User: The target is an HMA domain-containing protein from Mycoplasmatota.

Target sequence: MTTTRRFSVPIKCASCNVTFEKLFSKYEDLQWFANVSEKILKIVADEEKYSDEFIEELLKSVGYVAERID

Starting nanobody binder, numbered sequentially: DVQLVESGGGLVNPGGSLRLSCAASGRTFSIYSMGWFRQAPGKEREFVVAITYDGSTYDAVSLEGRFTISRDNAKNTVYLQINSLRPEDTAVYYCASRVQFTSDSSDWFYDVRYWGQGTLVTVSS

Model: All structures and binding effects here come from computation, not measurement.

User: What does p.Asp54Asn + p.Ser105Pro + p.Asp111Gly do? The binder's CDR2 Asp54 hydrogen-bonds to target Thr4 and forms a salt bridge with Lys42. In CDR3, Ser105 grazes target Ser37, and Asp111 lies near the like-charged Glu21.

Model: Computed binding goes down sharply, and no reliable binding mode emerges. Losing the salt bridge or altering loop flexibility could be responsible.

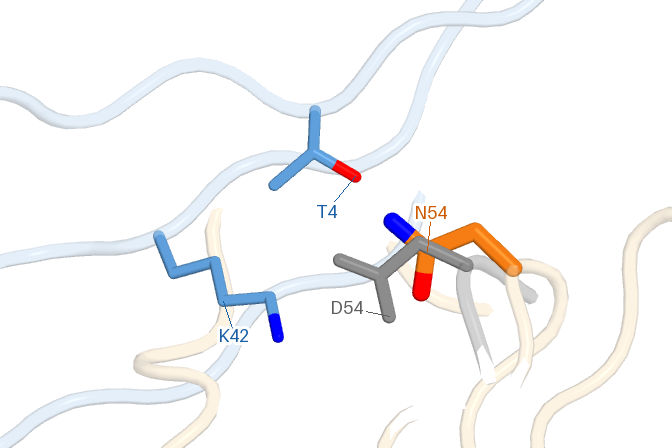
p.Asp54Asn overlaid on the template's pose near Thr4 and Lys42, with the old side chain gray, the new orange and target residues blue. Dashes in these pictures mark polar contacts in a single prediction; the discussion ignores those that don't recur across predictions.

User: And p.Thr52Ile + p.Tyr53Trp + p.Gln100Arg? In CDR2, Thr52 contacts target Phe33, and Tyr53 contacts Thr2 and Val44. CDR3's Gln100 hydrogen-bonds to target Trp32.

Model: The mutant is predicted to be strongly deleterious, and its placement is uncertain. Each new side chain is larger, so crowding is plausible.

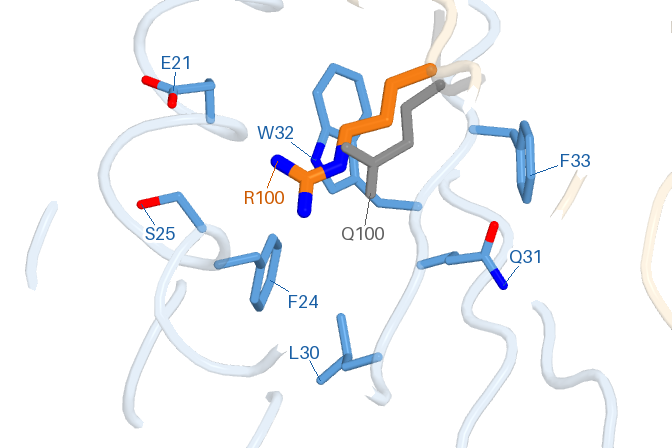
p.Gln100Arg overlaid on the template's pose near target Gln31 and Trp32.

User: What about p.Phe101Ser? This CDR3 residue rests against target Phe33 and pairs with Ala34 through the backbone.

Model: Predicted affinity decreases greatly, with no dependable docking. Serine can still make backbone bonds, so the missing hydrophobic bulk probably matters.

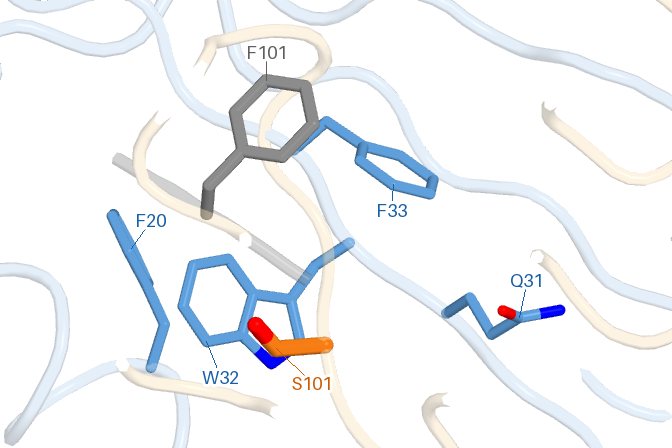
p.Phe101Ser overlaid on the template's pose near target Trp32 and Phe33.

User: How does p.Phe101Leu + p.Ser103Leu + p.Phe109Glu fare? Besides Phe101's contacts, CDR3's Ser103 pairs with the backbone of target Ala34 and Val36, and Phe109 touches target Ala14 and Asn17.

Model: It is predicted to be beneficial and becomes the template. Leu101 keeps its predecessor's contacts and adds a backbone bond to target Trp32. Leu103 retains the backbone pairing, and Glu109 touches target Asn17. Better pairing along the target's strand may help, though no single change can be credited.

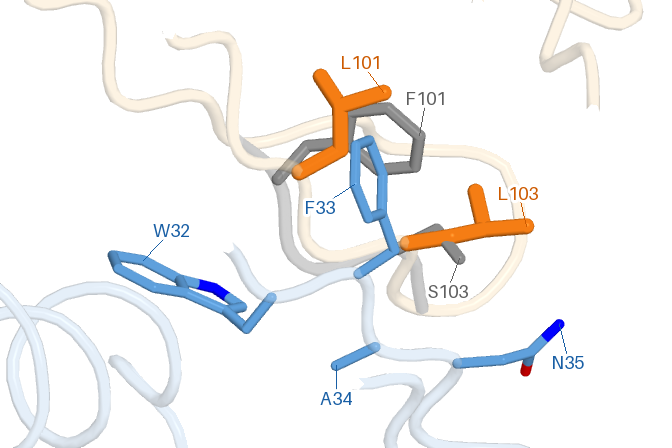
p.Ser103Leu and p.Phe101Leu beside target Trp32 through Asn35.

User: What of p.Ile31Asn + p.Val99Ile + p.Glu109Gln? CDR1's Ile31 touches target Asp29 and bonds to Gln31 through its backbone. CDR3's Val99 skims target Gln31 and Phe33, while Glu109 meets Asn17.

Model: Computed binding falls steeply. Ile99 and Gln109 gain hydrogen bonds to target Gln31 and Ala14, respectively, but Asn31 makes only faint contact and binder Tyr32 loses target Glu28. A loosened CDR1 may outweigh the gains.

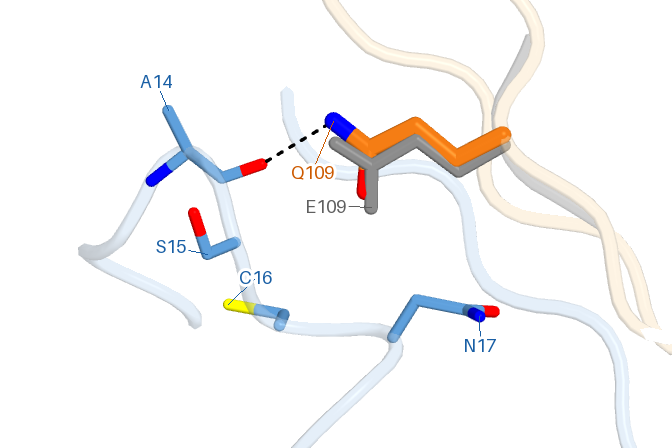
p.Glu109Gln beside target Ala14 through Asn17.

User: And p.Leu103Ile, where the backbone pairs with target Ala34 and Val36?

Model: Predicted affinity decreases. The pairing survives and binder Thr102 gains a hydrogen bond to target Trp32, so the contacts don't explain the drop.

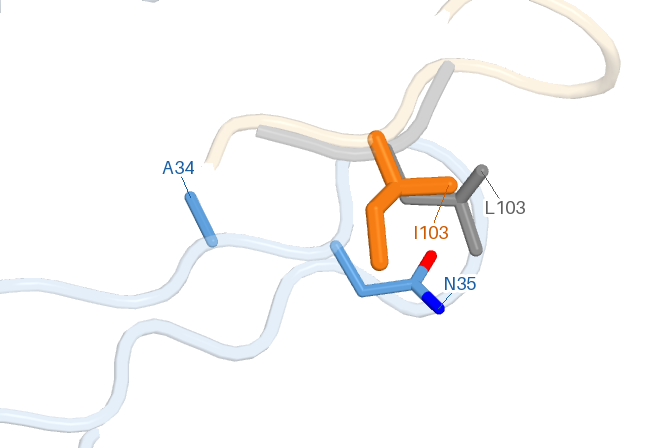
p.Leu103Ile beside target Ala34 and Asn35.

User: What happens with p.Tyr58Thr + p.Ser105Asn + p.Asp111Thr? CDR2's Tyr58 lies against target Phe33 and Lys42, Ser105 brushes Ser37, and Asp111 neighbors Glu21.

Model: This is predicted to destabilize the complex severely, leaving no trustworthy arrangement. Threonine may be too short to replace the tyrosine ring, although the other changes could contribute.

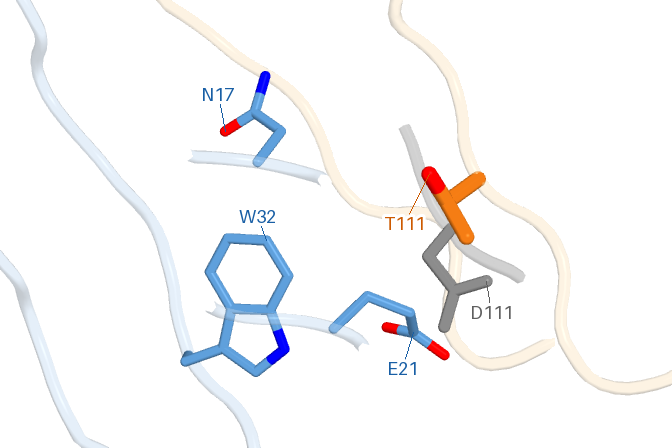
p.Asp111Thr near target Asn17, Glu21 and Trp32.

User: What about p.Ile31Leu, at the contact with target Asp29 and Gln31?

Model: Computed binding goes down substantially. The backbone bond to target Gln31 remains, but the Asp29 contact disappears, as do CDR2 contacts with target Val44 and Lys42. Leucine's different branching may shift how the binder sits.

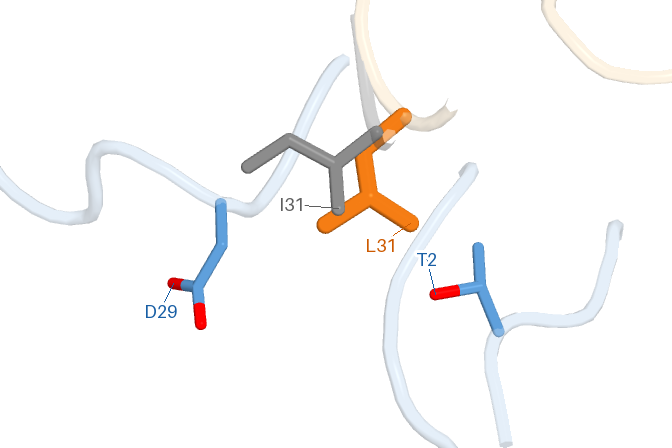
p.Ile31Leu near target Thr2 and Asp29.

User: And p.Leu101Lys? Leu101 contacts target Phe33 and pairs with Trp32 and Ala34.

Model: It is predicted to be highly deleterious, with no settled binding mode. A charge probably suits this aromatic patch poorly.

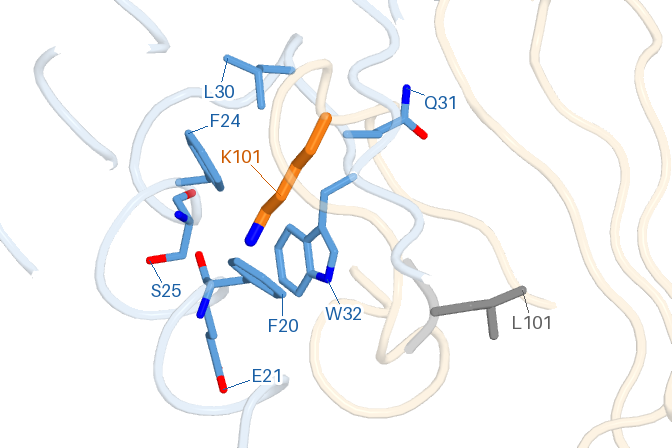
p.Leu101Lys overlaid on the template's pose near target Phe20 and Trp32.

User: How about p.Ser33Lys + p.Asp104Tyr + p.Glu109Ile? CDR1's Ser33 hydrogen-bonds to target Gln31 and touches Phe33. CDR3's Asp104 contacts target Val36, and Glu109 contacts Asn17.

Model: Predicted affinity decreases sharply, and the docking is unreliable. Lysine may not fit where the small serine sits, but that change isn't isolated.

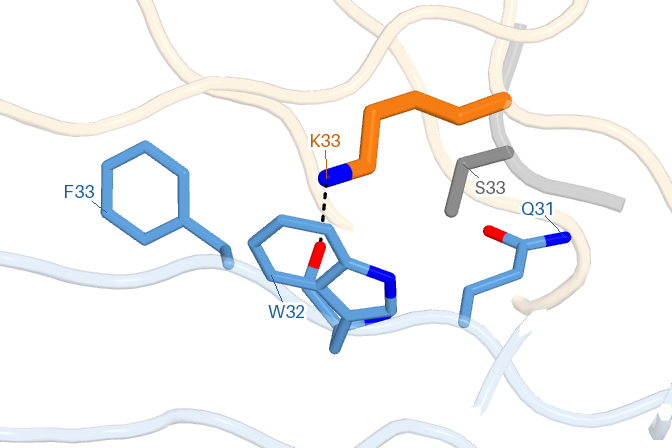
p.Ser33Lys beside target Gln31, Trp32 and Phe33.

User: What does p.Leu101Asn + p.Asp104Gly + p.Asp111Val do? The old residues sit by target Phe33, Val36 and Glu21, respectively.

Model: Computed binding drops heavily, and no convincing complex forms. This fits a need for hydrophobic bulk at binder position 101, though the other changes may also matter.

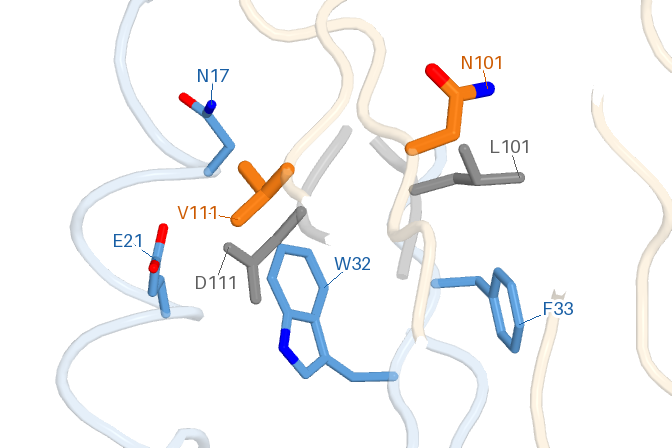
p.Leu101Asn and p.Asp111Val near target Glu21, Trp32 and Phe33.

User: And p.Tyr114Arg? This CDR3 tyrosine only just reaches target Glu28.

Model: The change is predicted to destabilize the complex greatly. Despite its opposite charge, arginine makes no lasting target contact. Tyrosine may support the loop's shape, since so faint a contact hardly explains the loss.

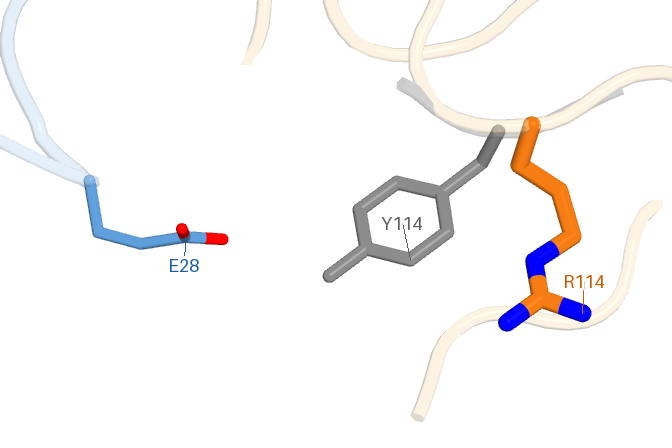
p.Tyr114Arg near target Glu28.

User: What of p.Thr52Asp + p.Leu101Ser + p.Glu109Arg? Thr52 touches target Phe33 and Val44, Leu101 also meets Phe33, and Glu109 meets Asn17.

Model: Predicted affinity falls far below the template's, and the binder's position is unresolved. Aspartate and serine probably offer little to the hydrophobic surface around target Phe33.

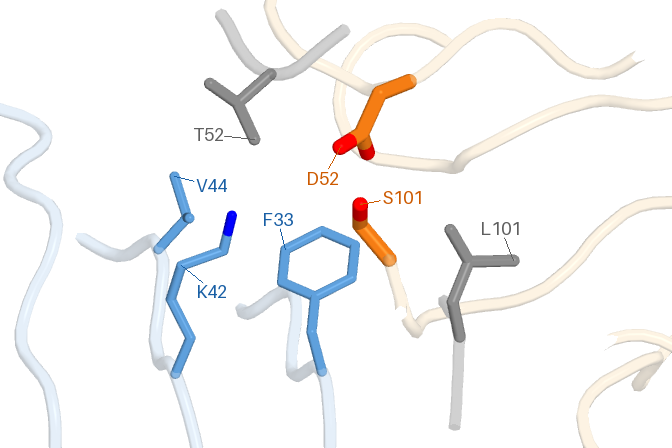
p.Leu101Ser and p.Thr52Asp near target Phe33, Lys42 and Val44.

User: How does p.Ser105Ile fare, given serine's light contact with target Ser37?

Model: It is predicted to be strongly deleterious. Isoleucine still only grazes that residue. Binder Arg27 gains a salt bridge to target Glu28, while binder Thr52 loses target Val44. These shifts offer no clear explanation.

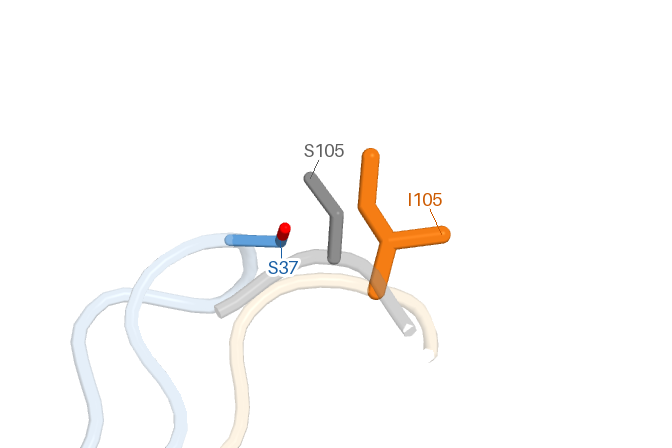
p.Ser105Ile near target Ser37.

User: And p.Leu103Tyr + p.Tyr110Phe + p.Tyr114Thr, all in CDR3? Leu103 pairs with target Ala34 and Val36, while Tyr110 and Tyr114 skim Asn17 and Glu28, respectively.

Model: Computed binding goes down markedly. Tyr103 and Phe110 keep the old contacts, but Thr114 has no stable partner. CDR2 gains polar bonds to target Lys42, while packing against target Glu28, Lys42 and Val44 is lost. Removing Tyr114 may again contribute.

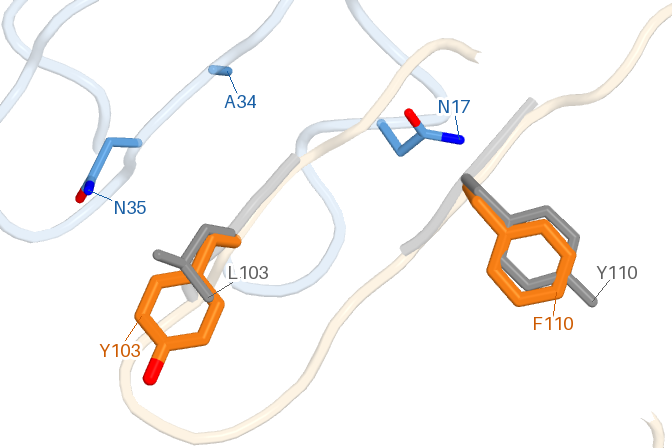
p.Leu103Tyr and p.Tyr110Phe near target Asn17, Ala34 and Asn35.

User: What about p.Ile31Val, again by target Asp29 and Gln31?

Model: It is predicted to be neutral, so the template keeps isoleucine. Valine retains the backbone bond to target Gln31 and loses the Asp29 contact, which therefore seems dispensable. Branching close to the backbone, which valine shares with isoleucine, may matter more.

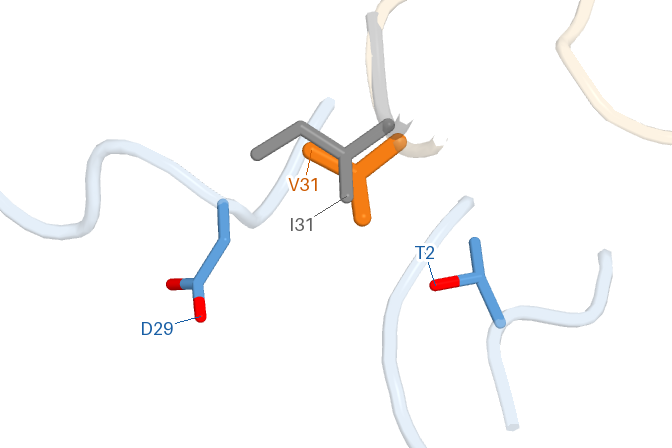
p.Ile31Val near target Thr2 and Asp29.

User: And p.Thr102Asp? This CDR3 threonine hydrogen-bonds to target Asn17 and rests against Ala34.

Model: Predicted affinity decreases drastically, with no credible docking. Burying a charge in the paired stretch is probably costly.

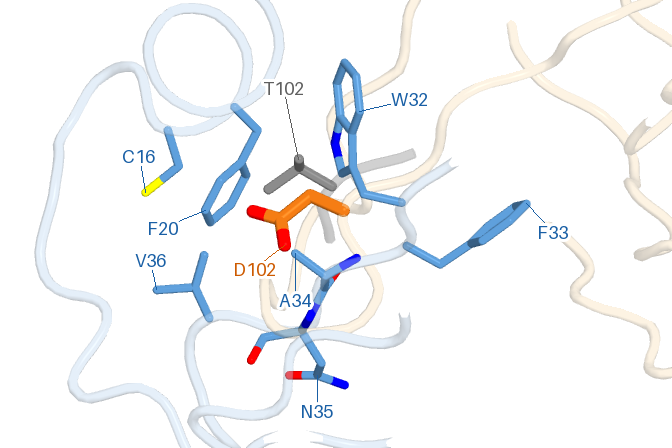
p.Thr102Asp overlaid on the template's pose near target Phe20, Trp32 and Ala34.

User: What does p.Gln100Asn do? In the template, Gln100 lies against target Gln31 and Trp32.

Model: The change is predicted to stabilize the complex greatly and is carried into the template. Asparagine keeps both contacts and hydrogen-bonds to the backbone of target Trp32, while binder Arg98 gains contact with target Ser25. The shorter amide probably fits more snugly, since that hydrogen bond also appears in some poorly faring mutants.

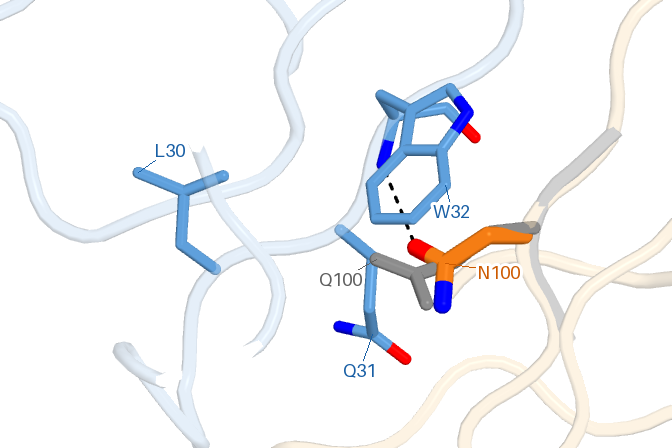
p.Gln100Asn beside target Leu30, Gln31 and Trp32.

User: How about p.Ile31Ser + p.Asp111Arg + p.Arg113Tyr? Ile31 contacts target Asp29 and Gln31. Asp111 touches target Glu21 and Trp32, and CDR3's Arg113 brushes Ser25 and Glu28.

Model: Computed binding goes down. Arg111 forms a salt bridge with target Glu21, Tyr113 hydrogen-bonds to it, and Ser31 keeps its backbone bond. However, binder Tyr32 loses its bond to target Glu28, and binder Arg98 loses contacts with target Ser25 and Tyr27. Those losses may outweigh the charge pairing.

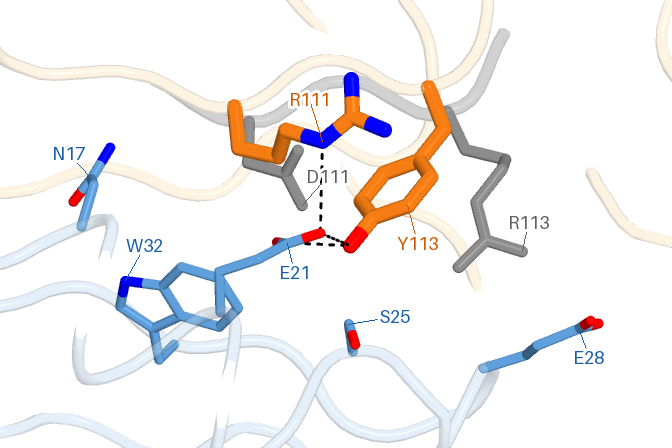
p.Asp111Arg and p.Arg113Tyr near target Glu21, Ser25 and Glu28.

User: Which design is best overall?

Model: The one carrying p.Gln100Asn + p.Phe101Leu + p.Ser103Leu + p.Phe109Glu. Its predicted affinity is far above the starting design's, and its interface is modelled with confidence.

Final sequence: DVQLVESGGGLVNPGGSLRLSCAASGRTFSIYSMGWFRQAPGKEREFVVAITYDGSTYDAVSLEGRFTISRDNAKNTVYLQINSLRPEDTAVYYCASRVNLTLDSSDWEYDVRYWGQGTLVTVSS

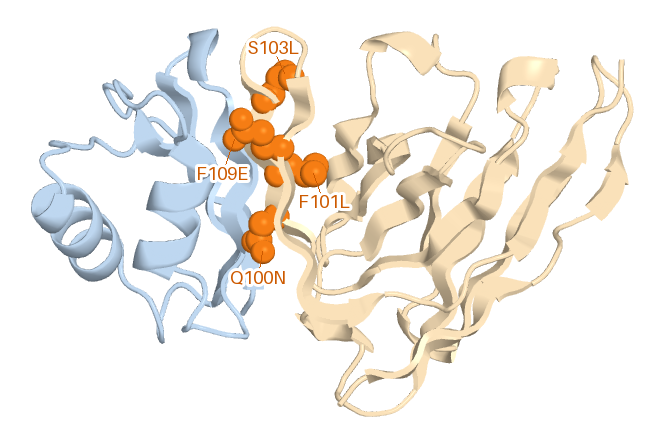
The final complex, with the target pale blue, the binder pale orange and side chains differing from the start as orange spheres.

User: What does this target want from a binder?

Model: The predictions favor a CDR3 that pairs backbone to backbone along target Trp32 to Val36. On the binder, that means a short amide at 100, a hydrophobic residue at 101, threonine over aspartate at 102, and leucine over isoleucine at 103.

Around this core, the best design uses binder Arg98 to bond to the backbone of the target's Ser25 to Leu30 loop, and Tyr32 and Tyr114 to hold target Glu28. Binder Ser33, Thr52 and Tyr58 surround target Phe33. Isoleucine or valine is favored at binder position 31.

The predictions argue against polar or charged side chains at binder position 101, leucine at 31, and replacing Ser105 or Tyr114. Extra salt bridges at the rim are no guarantee of higher computed affinity, especially when existing contacts are lost.